The starting design was an 85-residue minibinder made mostly of helices, posed against the bacterial single-stranded DNA-binding protein, which coats exposed DNA strands during replication. Structures and binding outcomes alike were computed here; nothing below was measured at the bench.

Target sequence: MASLNKVILIGNLGKDPEVKYLPSGIKLAKFSIATSERYKKGENWEEKTEWHNIVSFGKIAERAGDILKKGTSVYLEGRISTNAWETETGEKRHRTEIIASNLMALANRKEFQQETSGNEMSQPPMQQTVSEPPVDSVNDIDDDLPF
Starting binder sequence: SNAWDALIEEMKESNNSIVTLAGIMMEALKEMKENGKSMEEIEKIMNEDIVYFKEWYKDYDEDAQKLVEKLAELMKEYFEYLKAQ

The binder's second helix lay over a greasy patch on the target's strands. There Leu21, Ile24, Met25 and Ala28 met the target's Leu22, Ile26, Leu28 and Phe57. Just before that helix, the backbones of Lys12, Ser14 and Asn15 hydrogen-bonded to the target's Arg79 and Ser81, and Ser17 reached Ser81 and Glu97. The third helix covered a neighboring edge: Ile45 and Glu48 touched Pro23, Asp49 hydrogen-bonded to Ser24, Tyr52 lay on Lys20, Leu22 and Pro23, and Trp56 lay across Lys20, Leu28 and Lys30. Beyond it, Tyr60 hydrogen-bonded to Glu97 and Asp61 to the backbone of Trp85. Binder Glu62 sat near the target's Glu86, a pairing of like charges. This design was the first incumbent.

p.Leu21Met together with p.Met25Tyr in the binder — predicted to weaken binding to the target, and by a wide margin. Both positions are on the second helix, over the greasy patch. Met21 still touched Leu28 and Phe57, and Tyr25 still touched Leu22 and Ile26, while Ser17 lost Phe57 and Asp49 lost Leu22. Tyrosine's polar hydroxyl may have suited this oily surface poorly, though the paired changes cannot be separated. The incumbent stayed.

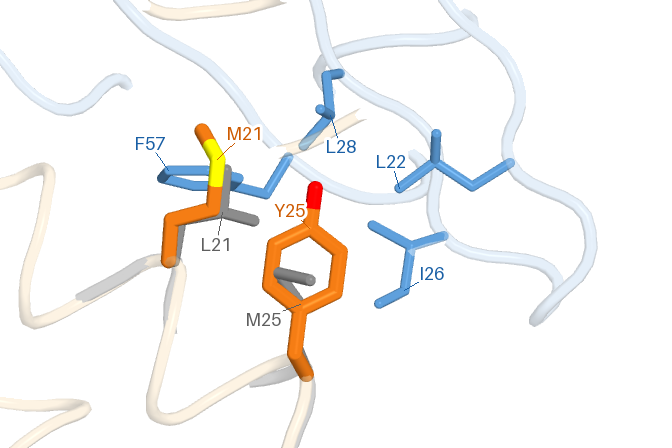
Close-up of p.Leu21Met and p.Met25Tyr, with the old side chains in gray, the new ones in orange and the target's Leu22, Ile26, Leu28 and Phe57 in blue. Dashes in these pictures mark polar contacts in a single prediction; the discussion ignores those that don't recur across predictions.

When p.Ser14Ala was introduced into the incumbent, binding to the target was predicted to decline. Residue 14 is in the loop before the second helix, and its link to the target's Arg79 ran through its backbone, so the hydrogen bond survived the change. The one recorded loss was elsewhere, where Asp61 no longer touched Trp85. The contacts did not really explain the decline, and the serine was kept.

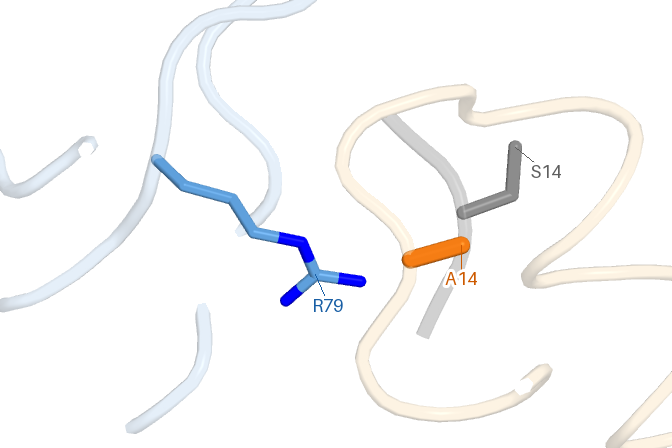
Close-up of p.Ser14Ala beside the target's Arg79.

Once p.Ile45Pro and p.Trp56Ile were introduced, both on the third helix, the binder became, by prediction, neither tighter nor weaker. Pro45 kept Ser24 but lost Pro23. Ile56 left Lys20, Leu28 and Lys30 and touched Pro146, near the target's C-terminal end. Around them, Ser17 gained a hydrogen bond to Asn83, while Tyr60 gave up its bond to Glu97 and took up Trp85. These gains and losses may have roughly balanced, but neither change was tested alone here. The incumbent stayed.

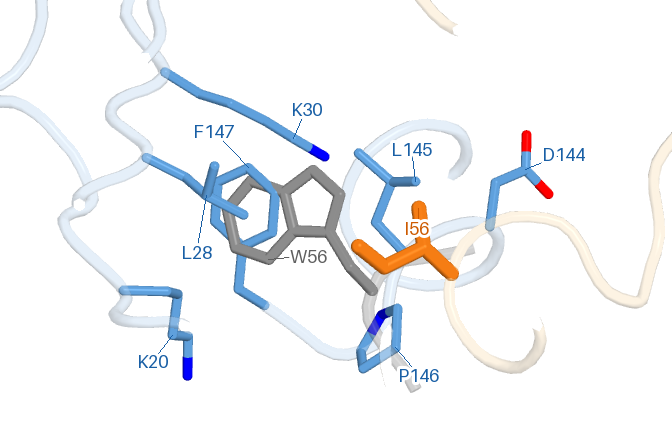
Close-up of p.Trp56Ile, with the target's Lys20, Leu28, Lys30, Asp144, Leu145, Pro146 and Phe147.

p.Ala64Asp was likely, relative to the incumbent, beneficial for binding the target. Ala64, on the fourth helix, had made no lasting contact. Asp64 hydrogen-bonded to the target's Asn83 and formed a salt bridge with Arg95. An acid facing a basic arginine is a natural match, and this probably accounted for much of the predicted gain. Trp56 also picked up Glu18, although Ser17 lost Phe57. Asp64 was carried forward in the new incumbent.

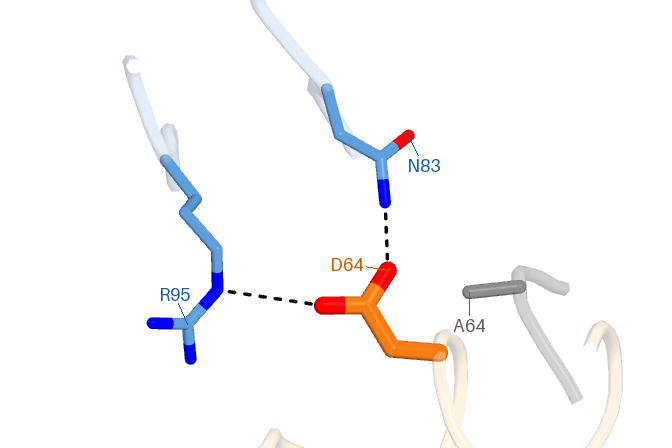
Close-up of p.Ala64Asp, with the target's Asn83 and Arg95.

With p.Asp61Lys and p.Asp64Val in place, the target was predicted to be engaged worse than by the incumbent. In the incumbent, Asp61 and Asp64 had both formed salt bridges with Arg95. Lys61 instead touched Trp85 and Thr87 and hydrogen-bonded to the backbone of Glu86, while Val64 held nothing steadily. Tyr60 also lost its hydrogen bond to Glu97. Removing both acids near Arg95 plausibly hurt, but the pair does not show which loss mattered more. Both aspartates stayed.

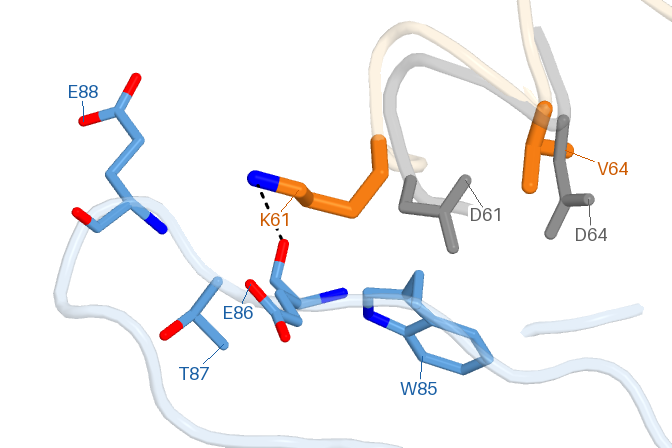
Close-up of p.Asp61Lys and p.Asp64Val, with the target's Trp85, Glu86, Thr87 and Glu88.

In terms of predicted binding, p.Ser17Pro with p.Asn35Glu was a step backward from the incumbent. Residue 17 opens the second helix; residue 35, farther along it, had no steady contact before or after. Ser17 had hydrogen-bonded to Ser81 through its backbone and also to Glu97. Pro17 lost both bonds, as proline has no backbone hydrogen to give, but it added packing on Val55, Phe57 and Glu97 and kept Ile99. With losses and gains mixed, and two changes made at once, the cause remained open. Neither was kept.

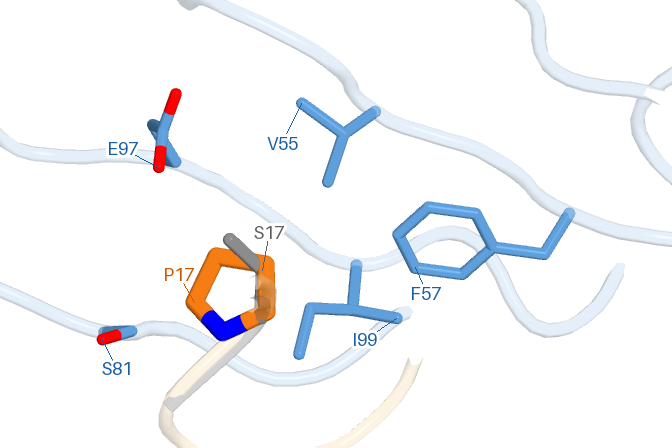
Close-up of p.Ser17Pro, with the target's Val55, Phe57, Ser81, Glu97 and Ile99.

p.Trp56Phe in the binder — predicted to weaken binding to the target. In the incumbent, Trp56 spread over Glu18, Lys20, Leu28, Ala29 and Lys30, with a backbone hydrogen bond to Lys30. Phe56 kept Lys20, Leu28 and Lys30 but gave up Glu18, Ala29 and that bond. The smaller ring probably covered less of this edge. Size alone was not the whole story, however, since the still smaller Ile56 had held level alongside Pro45 in the starting background. Trp56 stayed.

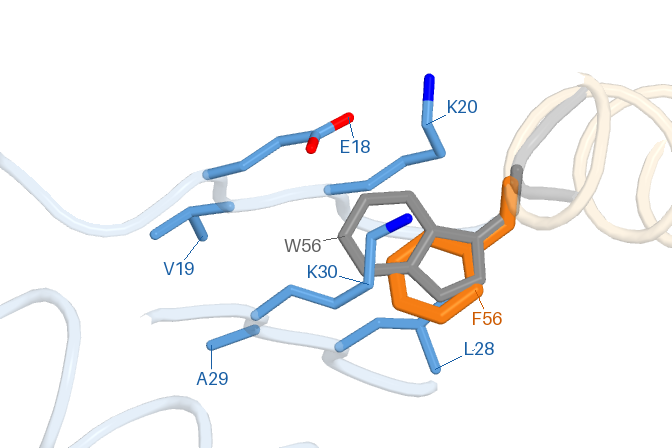
Close-up of p.Trp56Phe, with the target's Glu18, Val19, Lys20, Leu28, Ala29 and Lys30.

When p.Glu48Arg was introduced into the incumbent, binding to the target was predicted to hold steady. This third-helix position touched only Pro23, and Arg48 did the same. With an uncharged proline as the sole partner, reversing the side chain's charge may simply have had little to act on. The glutamate was retained.

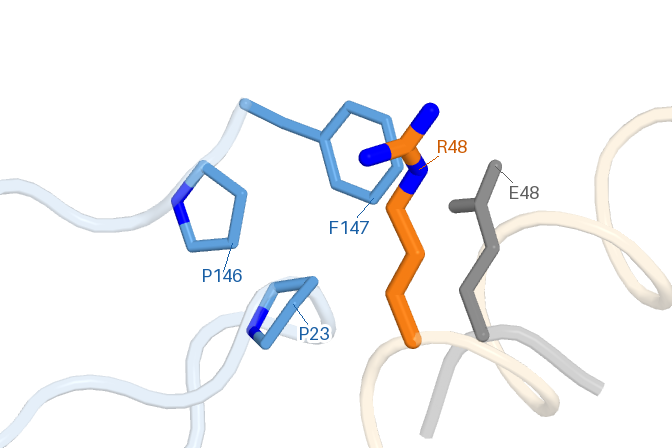
Close-up of p.Glu48Arg, with the target's Pro23, Pro146 and Phe147.

Once p.Glu48Thr was introduced, the binder became, by prediction, neither a tighter nor a weaker binder. Thr48 was shorter and uncharged, yet it too kept the single contact with Pro23. The position appeared tolerant of charge and size alike, and the incumbent was unchanged.

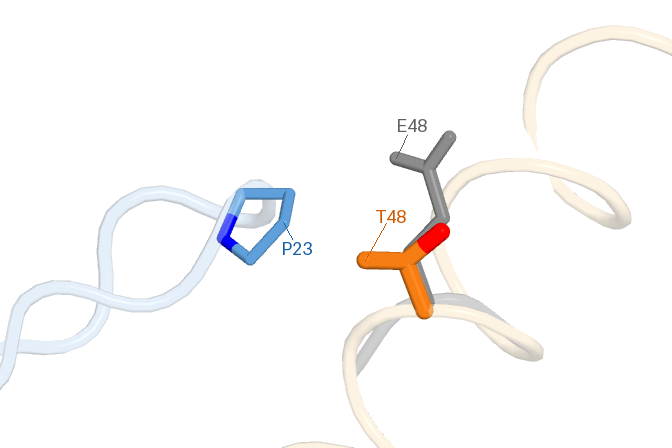
Close-up of p.Glu48Thr beside the target's Pro23.

p.Thr20Val together with p.Tyr52Glu was likely, relative to the incumbent, beneficial for binding the target. Thr20, on the second helix, had touched Phe57 and hydrogen-bonded to Arg79; Val20 kept the first contact and lost the second. On the third helix, Glu52 held Tyr52's contacts with Leu22 and Pro23 and added a salt bridge with Lys20. Trp56 also gained Val19. The new pairing of opposite charges is a reasonable explanation, but the candidate did not isolate it from the valine. Both changes joined Asp64 in the new incumbent.

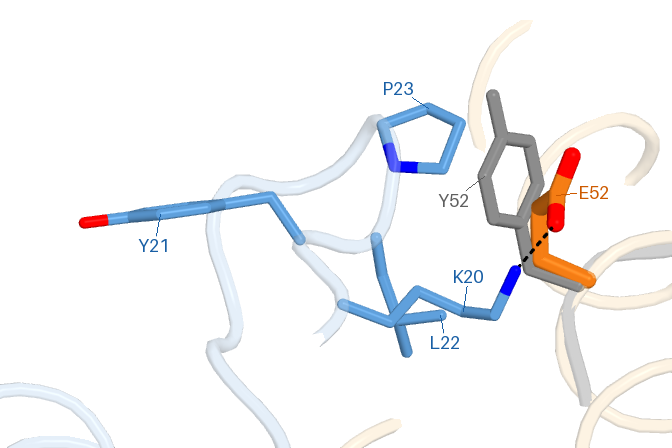
Close-up of p.Tyr52Glu, with the target's Lys20, Tyr21, Leu22 and Pro23.

With p.Met11Leu and p.Trp56Phe in place, the target was predicted to be engaged worse than by the incumbent. Residue 11, on the first helix, had no steady contact either way. Phe56 gained a backbone hydrogen bond to Lys30 but lost Glu18, Val19 and Ala29, and Glu52 came away from Pro23. The reduced aromatic coverage may again have cost more than the bond returned, although Leu11 came with it. Neither change was kept.

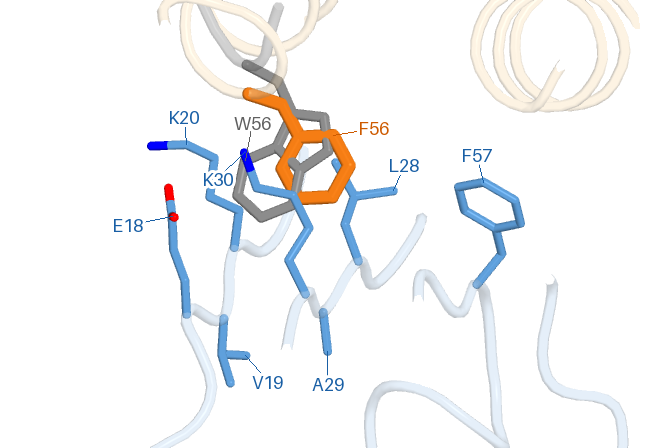
Close-up of p.Trp56Phe, from the candidate that also carried p.Met11Leu, with the target's Glu18, Val19, Lys20, Leu28, Ala29, Lys30 and Phe57.

In terms of predicted binding, p.Ser17Pro alone was neither a gain nor a loss relative to the incumbent. Pro17 again lost the hydrogen bonds to Ser81 and Glu97, and again gained packing, this time on Val55, Phe57 and Ser81. The added nonpolar contact may have offset the lost bonds. The earlier decline with Glu35 occurred in a different background, so it cannot be pinned on either residue. The serine stayed.

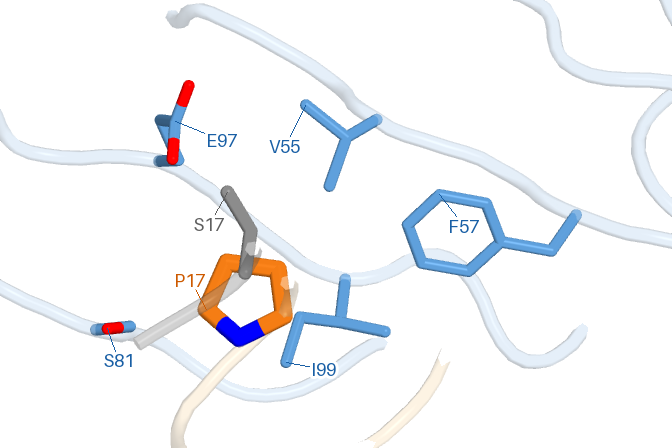
Close-up of p.Ser17Pro as a single change, with the target's Val55, Phe57, Ser81, Glu97 and Ile99.

p.Met25Lys in the binder — predicted to weaken binding to the target. Lys25 still touched Leu22 and Ile26, so the contacts at this second-helix position looked unchanged. Placing a charge against two greasy side chains was probably unfavorable, in keeping with the poor showing of the pair that included Tyr25. Asp64 also lost its hydrogen bond to Asn83. Met25 was retained.

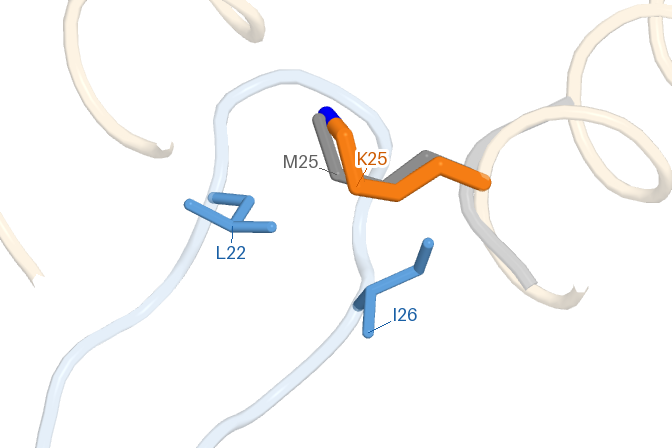
Close-up of p.Met25Lys, with the target's Leu22 and Ile26.

When p.Glu13Asp and p.Tyr60Phe were introduced into the incumbent, binding to the target was predicted to decline. Residue 13, on the first helix, made only marginal contact with Arg79 in either form. Phe60, in the loop before the fourth helix, still lay on Arg95 but, without a hydroxyl, lost the hydrogen bond to Glu97. That loss is a likely contributor, though Asp13 was not ruled out, and Trp56 also lost Val19 and Ala29. The incumbent stayed.

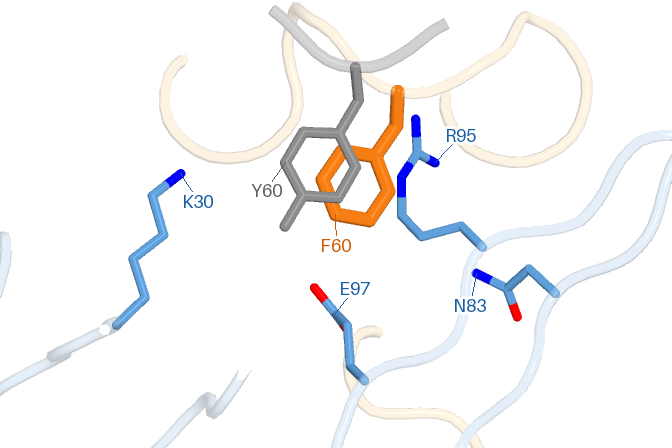
Close-up of p.Tyr60Phe, with the target's Lys30, Asn83, Arg95 and Glu97.

Once p.Ile24Val and p.Asp64Tyr were introduced, the binder became, by prediction, a much weaker binder. Val24, on the second helix, kept Ile26 but lost Phe57. Tyr64 packed on Asn83, Trp85 and Arg95, yet the hydrogen bond to Asn83 and the salt bridge with Arg95 were gone. Losing the negative charge beside Arg95 probably mattered, but the share owed to Val24 is unknown. Both original residues stayed.

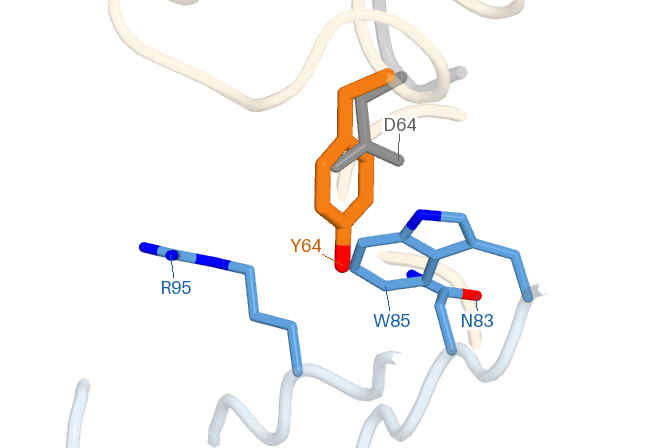
Close-up of p.Asp64Tyr, with the target's Asn83, Trp85 and Arg95.

p.Trp56Phe alone was likely, relative to the incumbent, detrimental to binding the target. As before, Phe56 kept Lys20, Leu28 and Lys30, gained the backbone bond to Lys30, and lost Glu18, Val19 and Ala29. The decline therefore did not need Leu11, and the narrower aromatic reach remained the likeliest reason. Trp56 was kept.

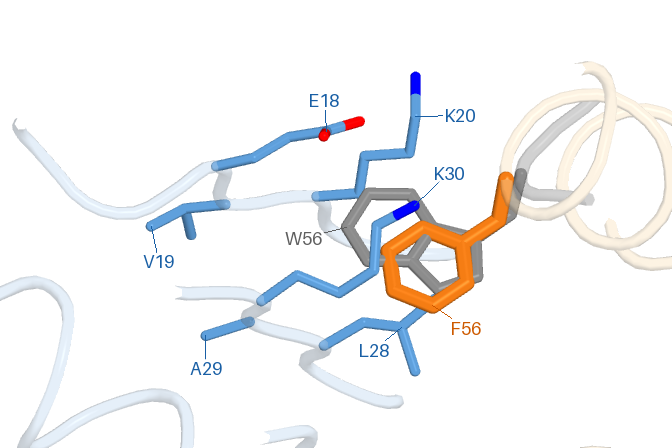
Close-up of p.Trp56Phe as a single change, with the target's Glu18, Val19, Lys20, Leu28, Ala29 and Lys30.

The best design overall was thus the incumbent carrying Val20, Glu52 and Asp64, predicted to bind better than the starting design.

Best binder sequence: SNAWDALIEEMKESNNSIVVLAGIMMEALKEMKENGKSMEEIEKIMNEDIVEFKEWYKDYDEDDQKLVEKLAELMKEYFEYLKAQ

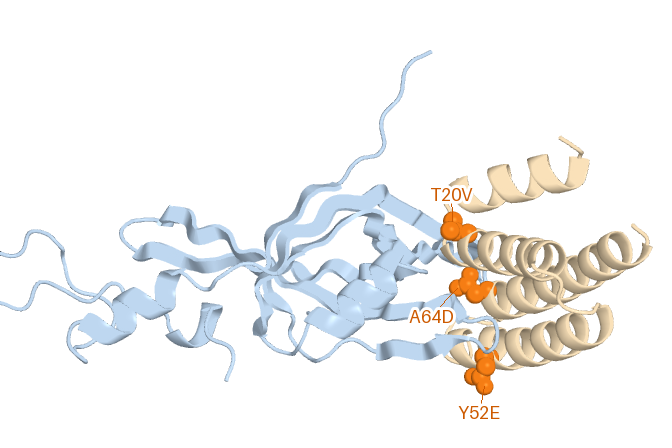
The whole complex, with the target in pale blue, the binder in pale orange, and the side chains that differ from the start (Val20, Glu52 and Asp64) as orange spheres.

For this target, the predictions favored a greasy second helix and acids placed opposite its basic residues. Binder positions 21, 24 and 25 faced Leu22, Ile26, Leu28 and Phe57, where nonpolar side chains looked safest. Lysine at 25 fared worse alone, and tyrosine there fared far worse alongside Met21. Position 64 favored aspartate, facing Asn83 and Arg95; its gain over alanine was shown alone, while valine and tyrosine failed only in company. Glutamate at 52, opposite Lys20, looked promising, but its credit is shared with Val20. Position 56 favored tryptophan over phenylalanine, with isoleucine unresolved because it came with Pro45. Tyrosine at 60 was worth keeping for its bond to Glu97, with some doubt left by Asp13. Serine at 14 also looked worth keeping, for reasons the contacts did not reveal. Position 48 accepted arginine or threonine, and position 17 accepted proline in the later background, so both offer room for other needs. The predictions advised against putting charge on the greasy patch, stripping acids from around Arg95, or trimming the aromatic cover at 56.